The binder covered a mostly nonpolar face of a small β-sheet, together with the sheet's exposed edge and parts of the neighbouring helices. This surface belonged to a PqqD family peptide modification chaperone from Actinomycetes, and the binder was an 87-residue minibinder built from β-strands. All structures and outcomes described here were computed, and none was checked by experiment.

Target sequence: MVGTSYPRGGDSMSKLHPMPDVHQVSTADGTVLLAADRGHFYGLNPAGSVIWTALCEGNTVDQVIRELGTRFDTPPDRIRGDVTDLVAQLCDRGLLAIG

Starting binder sequence: QKKFSVEIEILKSDSPGTVDFIFRFSDGSTKKITLSVEDFKDKNGNYLPKPIKYTITLDEDGKFTLKREYDDKNPLYLGKIFFEQLF

Computed backbone of the complex, before any changes:
């Protein structure tokens, strides 16, 4: 869990979107993201797959945190760090962006 | 525990200047995407002289591993192909 209430990409009202060169191939057990123009593959485990999918469907980071907290019966504060860290990693690698 | 596994085959498609990515998952499902690959040509204008195959597996510890089935001497033949786990 991140030690502050202001991690990167938290509590933003802005929606995120996948970058145009990113393709997703998923099953129930995981996701492979392909950044085609860069020739990169990235793996997401089942939890990461759920987070990625919800963000691509237009949910905000706050909405994802609340849904995961309900789905896995876990306090949102426990989940917030993991979600914001993943979002930061996806943005840093050019897979996900604000807008 | 159930393993996630996907075999990724990359080969020239029927359309010039494109490649097919064929994904075959351990549950038996398949998916194909076709992409333009102008960035994958070598100095002679050739690309994908042979099909490329990768196998990605999620192990019991939750870690993805990558196995290449072709061209060990040039692991980035398809440009900057590499693999990273993000969660």
């Amino acid at each position: 869990m991140v030690g502050t209430s202001y991690p990167r990409g938290g509590d933003s009202m802005s929606k995120l979107h996948p970058m145009p060169d990113v393709h997703q191939v998923s099953t129930a057990d995981g996701t492979v993201l392909l950044a085609a123009d860069r020739g990169h593959f990235y793996g997401l485990n089942p939890a990461g797959s759920v987070i990625w999918t919800a963000l691509c469907e237009g949910n905000t980071v706050d909405q994802v945190i609340r849904e995961l907290g309900t789905r896995f019966d876990t306090p949102p504060d426990r989940i917030r760090g993991d979600v914001t860290d993943l979002v930061a990693q996806l943005c840093d690698r050019g897979l996900l962006a604000i807008g | 525990q159930k393993k996630f596994s996907v075999e990724i085959e990359i080969l020239k498609s029927d359309s010039p200047g494109t490649v097919d990515f064929i994904f075959r998952f351990s549950d038996g499902s398949t998916k194909k995407i076709t992409l333009s690959v102008e960035d994958f040509k070598d100095k002679n204008g050739n690309y994908l002289p042979k099909p490329i195959k990768y196998t990605i597996t999620l192990d019991e510890d939750g870690k993805f591993t990558l196995k290449r089935e072709y061209d060990d001497k040039n692991p980035l033949y398809l440009g900057k192909i590499f693999f990273e786990q993000l969660f």

At the start, the binder's sixth strand paired with the edge of the target's sheet through backbone hydrogen bonds to Phe41 and Gly43. Nonpolar side chains from its first three strands lay across the target's Val25, Val32, Leu34 and Phe41, while its tail reached the helices. Each design was made from, and compared with, the best sequence so far, called the template.

The first design combined I33G and K80H. The binder's Ile33, in strand 3, had rested on the target's His23, while its loop residue Lys80 only grazed Arg38, Gly39 and His40. The pair was predicted to be strongly deleterious. No reliable complex emerged, perhaps because glycine removed a packing side chain and made the strand more flexible.

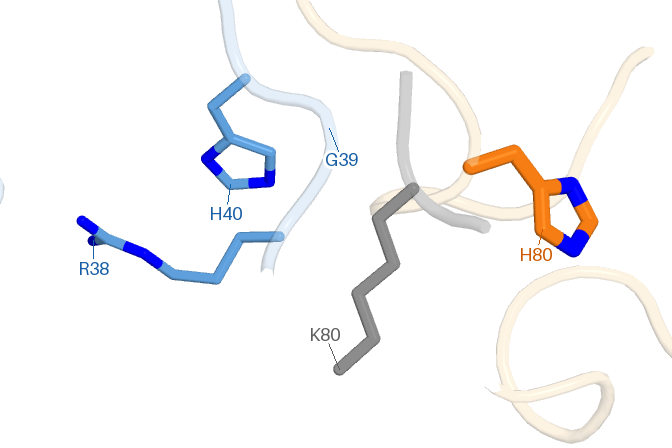
K80H is shown beside the target's Arg38, Gly39 and His40, with the old side chain in gray, the new one in orange and target residues in blue. Dashes in these pictures mark polar contacts in a single prediction; the text follows the consensus of the predictions, so the two can differ.

I33V shortened the same side chain over the target's His23, and I81D replaced a loop isoleucine that lay against the target's Gly39 and Phe41. This design was less likely to bind, by the model, and its position on the target was uncertain. Valine is a mild substitute, so the charge placed beside an aromatic ring was the likelier cause.

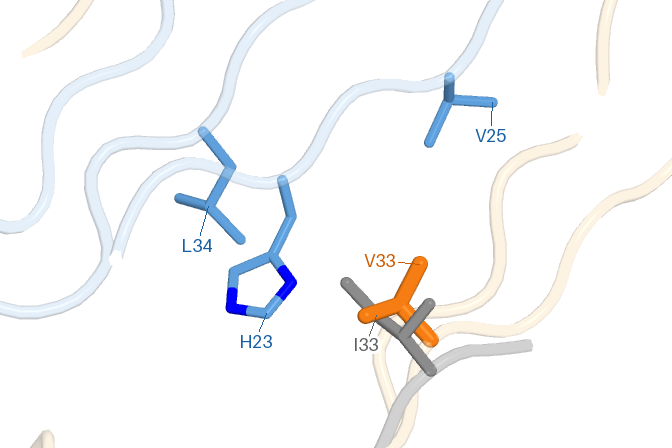
I33V is shown with the target's His23, Val25 and Leu34.

Next came I8V and I56H. The binder's Ile8, in strand 1, had touched the target's Phe41, whereas Ile56, in strand 4, had no lasting partner on the target. A weaker binder was expected. Val8 still reached Phe41, and His56 stayed clear of the target. The binder gained packing on the target's Val32, but its Phe83 lost Tyr42 and Gly43, suggesting a shift away from the sheet's edge.

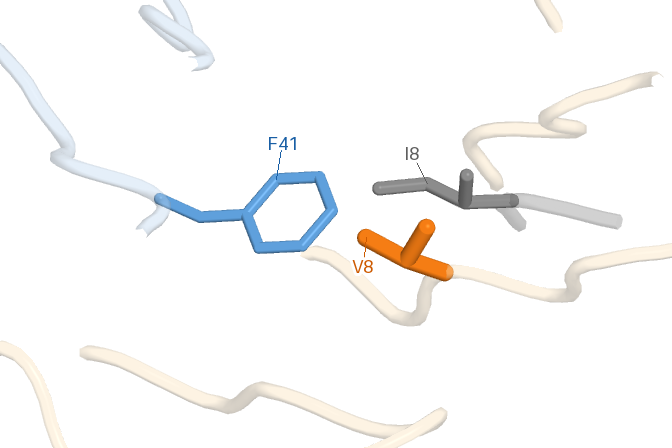
I8V is shown against the target's Phe41.

F23V, K80Q and F87W altered separate sites. The binder's Phe23, in strand 2, had covered the target's Val25, Lys80 was peripheral, and the terminal Phe87 lay among the target's Ala47, Gly48, Ile51, Asp82 and Leu86. Together the edits were predicted to be deleterious. Without a dependable pose, lost bulk at position 23 could not be distinguished from crowding at position 87.

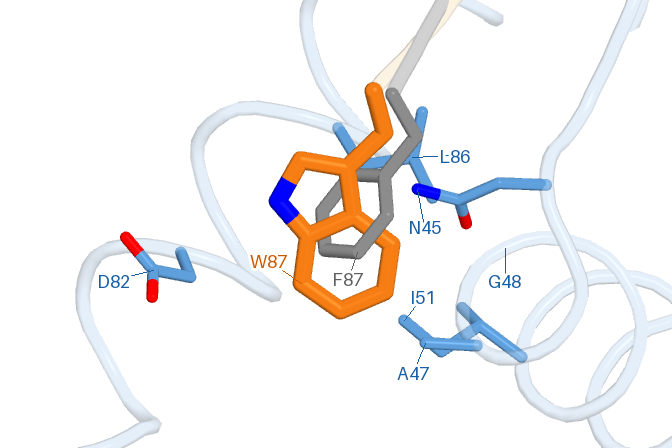
F87W is shown among the target's Asn45, Ala47, Gly48, Ile51, Asp82 and Leu86.

Another design joined Y54F, I81F and F82S. Tyr54, in the binder's strand 4, had made no stable target contact, and Ile81 touched the target's Gly39 and Phe41. The binder's Phe82 lay on His40 and Tyr42 while pairing its backbone with Phe41. The result was expected to be a stronger binder and became the template. The binder's Phe54, Phe81 and unchanged Ile10 all met the target's Phe41, and Ser82 extended the backbone pairing to Gly39. A fuller nonpolar enclosure and a longer strand pairing may both have helped.

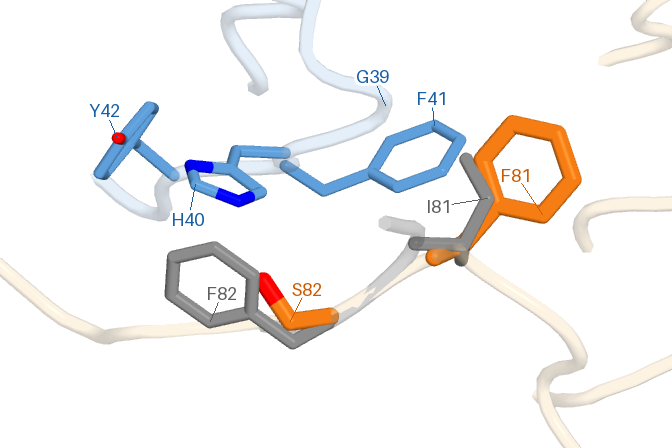
F82S and I81F are shown along the target's Gly39, His40, Phe41 and Tyr42.

I10Y, L58Q and L86M were made on this template. The binder's Ile10 had contacted the target's Phe41, and Leu58, in strand 4, lay on Asn45. The binder's Leu86, in the tail, packed against Tyr42 and Arg93 and paired its backbone with Gly43. By the model, this design was much less likely to bind. It had no trustworthy placement, possibly because tyrosine overfilled the space around the target's Phe41 or glutamine was too polar for position 58.

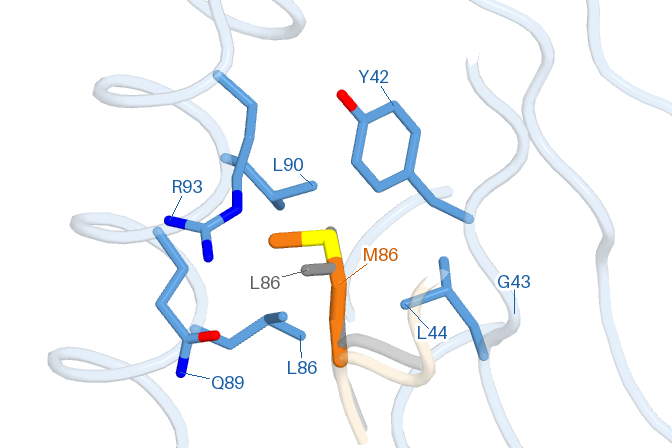
L86M is shown with the target's Tyr42, Gly43, Leu44, Leu86, Gln89, Leu90 and Arg93.

L86M was then paired with F21N, which replaced a strand 2 ring lying on the target's Leu34 and Phe41. The combination was predicted to be deleterious. The binder's Met86 kept the leucine's contacts and also reached the target's Leu86, Gln89 and Leu90. However, Asn21 no longer held the target, and the binder's Phe81 lost Phe41. Opening this nonpolar cluster probably outweighed any gain along the helix.

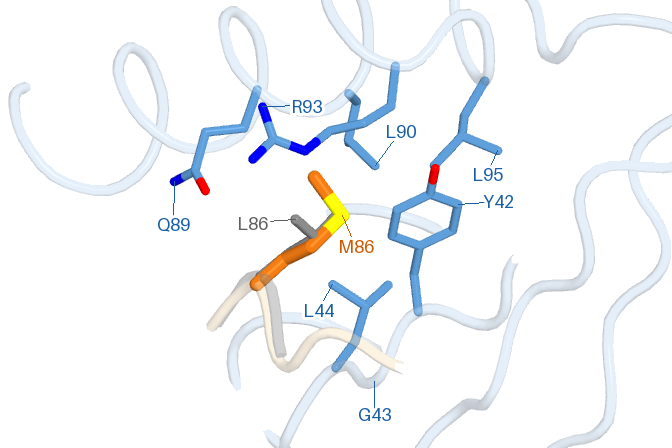
L86M is shown near the target's Tyr42, Gly43, Leu44, Gln89, Leu90, Arg93 and Leu95.

L58M and F87N changed residues on either side of the target's Asn45. The binder's Leu58 had packed on it, while Phe87 paired with its backbone and set a ring against the helices. These edits were predicted to be beneficial and were carried forward. Met58 reached the target's Pro46 as well as Asn45. Asn87 gave up most of the ring's packing but hydrogen-bonded to both the backbone and side chain of Asn45. A small amide appeared to suit this polar spot at the start of a helix, although the methionine may have shared the credit.

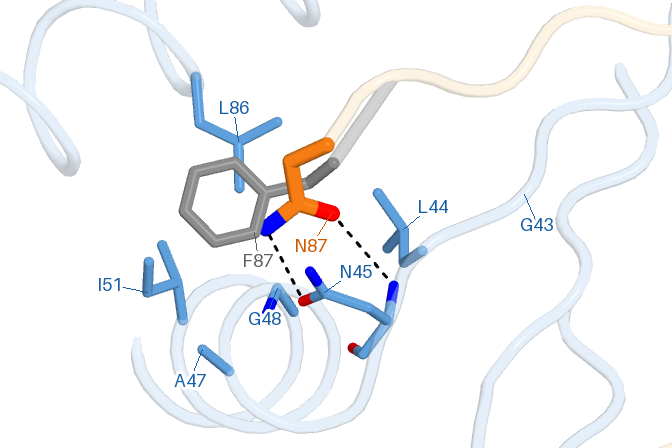
F87N is shown with the target's Gly43, Leu44, Asn45, Ala47, Gly48, Ile51 and Leu86.

I8P and F21L both replaced binder residues touching the target's Phe41, with Phe21 also covering Leu34. The design was expected to be a much weaker binder, and no convincing complex was obtained. Proline lacks a backbone amide hydrogen and may have disrupted strand 1, while leucine offered less surface than the ring.

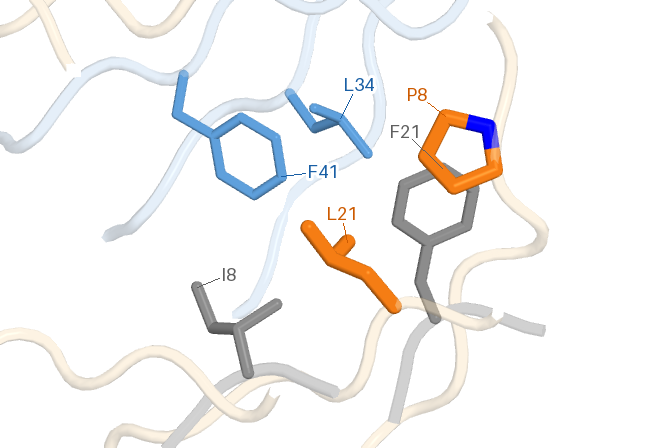
F21L and I8P are shown beside the target's Leu34 and Phe41.

In the design with M58H and L86I, the outgoing methionine had lain on the target's Asn45 and Pro46, and the leucine on Tyr42, Leu44, Leu90 and Arg93. Binding was far less likely, by the model. The binder's Ile86 preserved those contacts and added others, but His58 only brushed its partners, and Asn87 lost part of its hydrogen bonding to the target's Asn45. The damage therefore seemed to centre on Asn45.

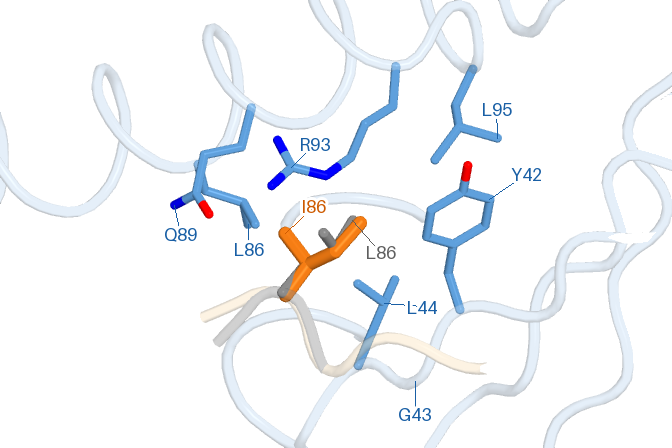
L86I is shown with the target's Tyr42, Gly43, Leu44, Leu86, Gln89, Arg93 and Leu95.

F21R and F23L replaced the strand 2 rings covering the target's Val25, Leu34 and Phe41, while L86F enlarged the tail residue beside Tyr42. The predicted effect was severely deleterious. The binder's Phe86 spread as far as the target's Leu95, and Leu23 traded Val25 for Leu34, but Arg21 made only glancing contact with Gly39 and Phe41. As with asparagine, a polar side chain at position 21 seemed a poor match for the nonpolar sheet.

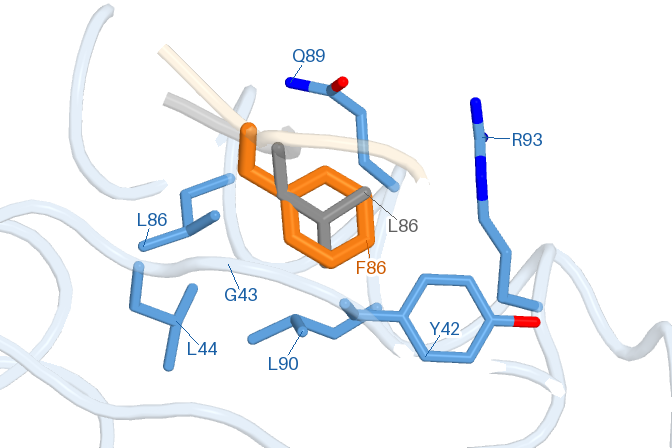
L86F is shown among the target's Tyr42, Gly43, Leu44, Leu86, Gln89, Leu90 and Arg93.

Q85K and N87L followed. The binder's Gln85, in strand 6, had scarcely met the target's Gly43, whereas Asn87 was hydrogen-bonded to Asn45. A considerably weaker binder was expected. Lys85 remained marginal, and Leu87 made backbone bonds to the target's Gly43 and Asn45 while packing on Gly48 and Leu86. Leucine cannot hydrogen-bond through its side chain, which plausibly accounted for the decline.

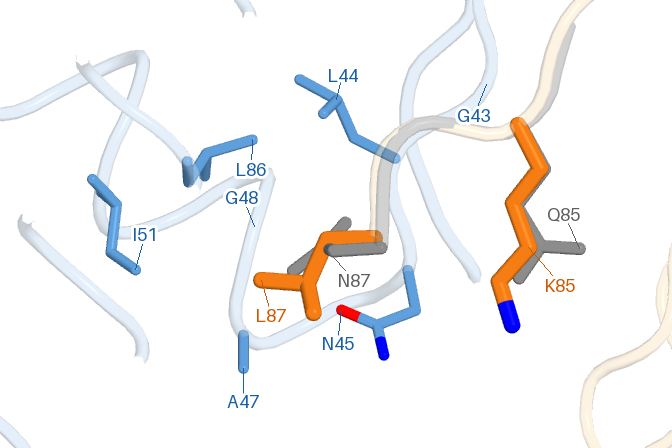
N87L and Q85K are shown with the target's Gly43, Leu44, Asn45, Ala47, Gly48, Ile51 and Leu86.

I10A and F23I reduced binder side chains that had both touched the target's Phe41, with Phe23 also covering Val25. The model rated this design less likely to bind. Ala10 fell out of contact, Ile23 only skimmed the target's Leu34, and the binder's Phe21 lost Leu34. A new salt bridge from the binder's Lys3 to the target's Asp29 apparently could not offset the thinner packing.

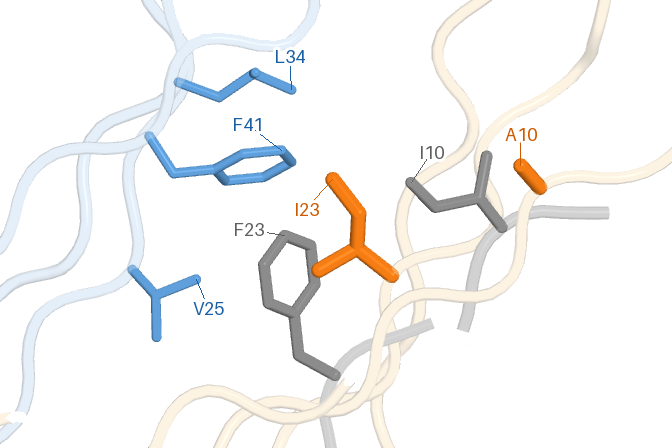
F23I and I10A are shown over the target's Val25, Leu34 and Phe41.

M58Q replaced the methionine on the target's Asn45 and Pro46, and E84M replaced a strand 6 glutamate that lay on Tyr42 and formed a salt bridge with Arg93. This pair was predicted to be highly deleterious. Met84 retained the strand pairing and touched the target's Arg93, but without a complementary charge. Gln58 left the interface, and the binder's Asn87 again lost bonds to Asn45. Either site could have been responsible.

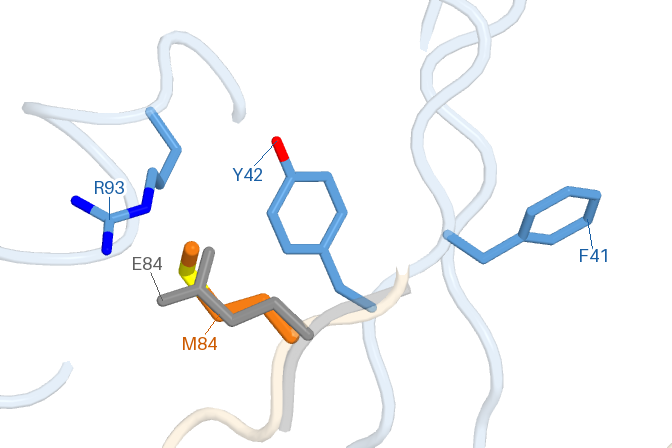
E84M is shown with the target's Phe41, Tyr42 and Arg93.

K3M removed a strand 1 lysine at the fringe of the target's Asp29, and M58A truncated the side chain on Asn45 and Pro46. The design was expected to bind much more weakly. Neither new residue kept a steady hold on the target, and the binder's Asn87 exchanged some bonding to Asn45 for a bond to Gln89. Since Lys3 had been marginal, this suggested that Met58 helped to seat the tail.

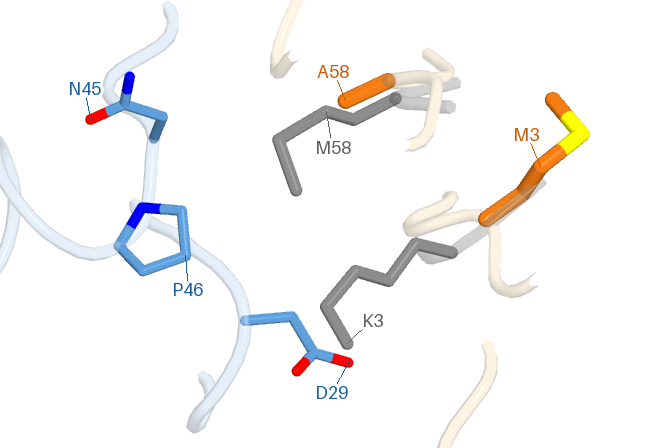
M58A and K3M are shown with the target's Asp29, Asn45 and Pro46.

F54E, F83K and N87Q were introduced together. The binder's Phe54 and Phe83 had both packed on the target's Phe41, with Phe83 extending over Tyr42 and Gly43, and Asn87 had bonded to Asn45. The model made binding far less likely and offered no credible arrangement. Charges in the aromatic cluster were probably costly, so little could be learned about the longer amide.

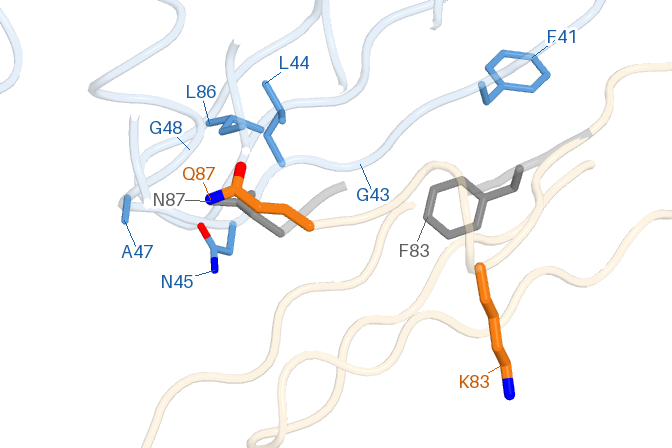
N87Q and F83K are shown with the target's Phe41, Gly43, Leu44, Asn45, Ala47, Gly48 and Leu86.

M58F and N87F put rings in place of the binder residues flanking the target's Asn45, while S82N replaced a serine bonded to Gly39, His40 and Phe41. These edits were predicted to be strongly deleterious. Asn82 kept the serine's bonds, and Phe87 recovered its original helix packing, but Phe58 lay on the target's Gly43 instead of Asn45 and Pro46. The regained packing seemed not to compensate for the looser grip on Asn45.

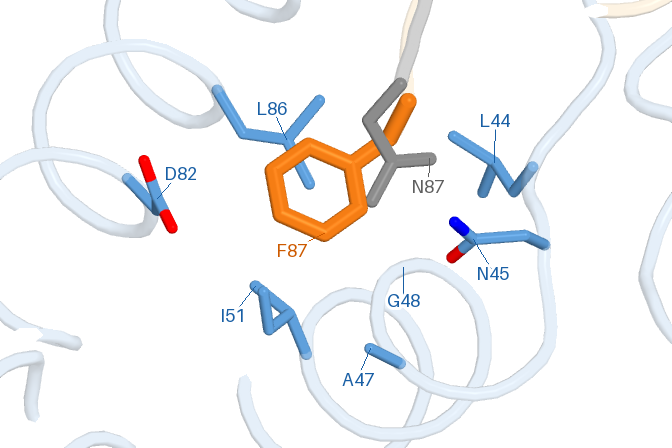
N87F is shown among the target's Leu44, Asn45, Ala47, Gly48, Ile51, Asp82 and Leu86.

D39K and F40L lay in a binder loop, where Asp39 had sat near the target's similarly charged Asp37 and Phe40 had hardly reached Ala36. This design was expected to be a stronger binder and became the template. Lys39 formed a salt bridge with the target's Asp37, and Leu40 settled against Asp37, Arg38 and Gly39. Turning repulsion into attraction was a likely benefit, though it could not be separated from the closer packing.

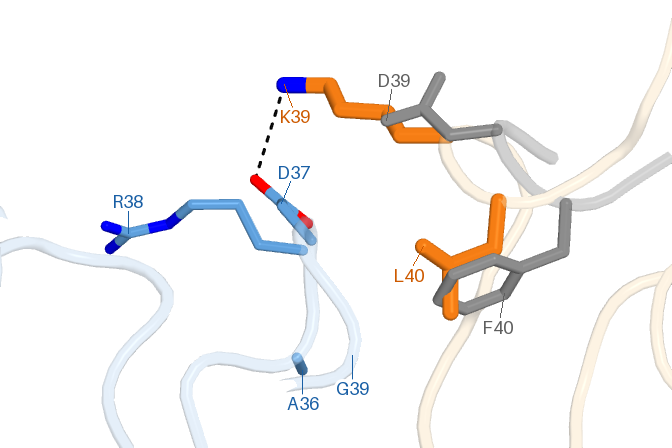
F40L and D39K are shown against the target's Ala36, Asp37, Arg38 and Gly39.

I8V and F54D changed binder residues on the target's Phe41, and E84Q neutralised the partner of Arg93. By the model, the design was much less likely to bind. Val8 stayed in contact, but Asp54 barely reached Phe41, and the binder's Ile10 lost it. Gln84 kept a hydrogen bond to the target's Arg93 in place of the salt bridge. A charge in the nonpolar cluster and a lost ion pair were both plausible causes.

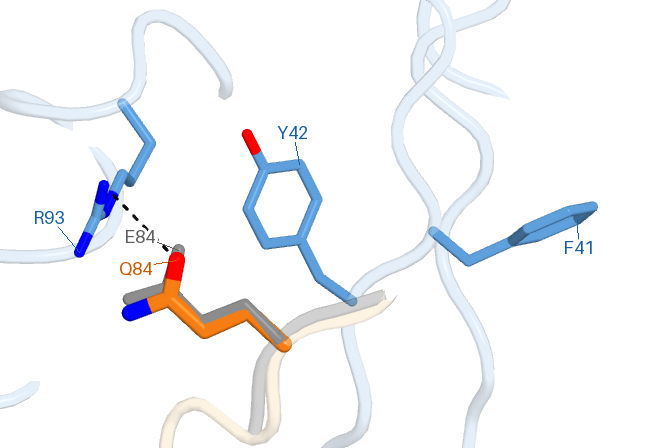
E84Q is shown with the target's Phe41, Tyr42 and Arg93.

The best design overall carried D39K, F40L, Y54F, L58M, I81F, F82S and F87N. Its interface was modelled with confidence, and it was expected to be a far stronger binder than the starting sequence.

Final binder sequence: QKKFSVEIEILKSDSPGTVDFIFRFSDGSTKKITLSVEKLKDKNGNYLPKPIKFTITMDEDGKFTLKREYDDKNPLYLGKFSFEQLN

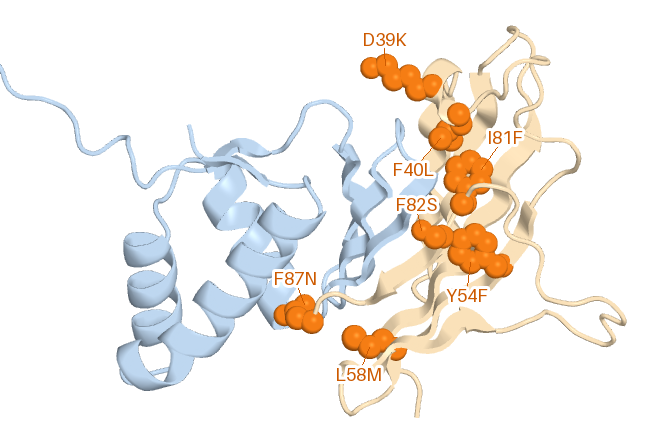
The final complex is shown with the target in pale blue, the binder in pale orange and the side chains that differ from the start as orange spheres.

For this target, the predictions favoured a strand paired along Gly39 to Gly43 and a nonpolar enclosure around Phe41. The binder supplied that enclosure with isoleucines at positions 8 and 10 and phenylalanines at 21, 23, 54, 81 and 83. Around it, the preferred designs had a small polar residue at 82 beside the target's His40, glutamate at 84 facing Arg93, and lysine at 39 facing Asp37, with leucine at 40. The target's Asn45 was best met by methionine at 58 and asparagine at 87.

The predictions disfavoured charged or smaller side chains around the target's Phe41, proline or glycine introduced into the binder's strands, and replacement of the residues flanking Asn45. Wider packing from binder position 86 never rescued losses elsewhere. Because every design combined edits, these preferences remained inferences about individual positions.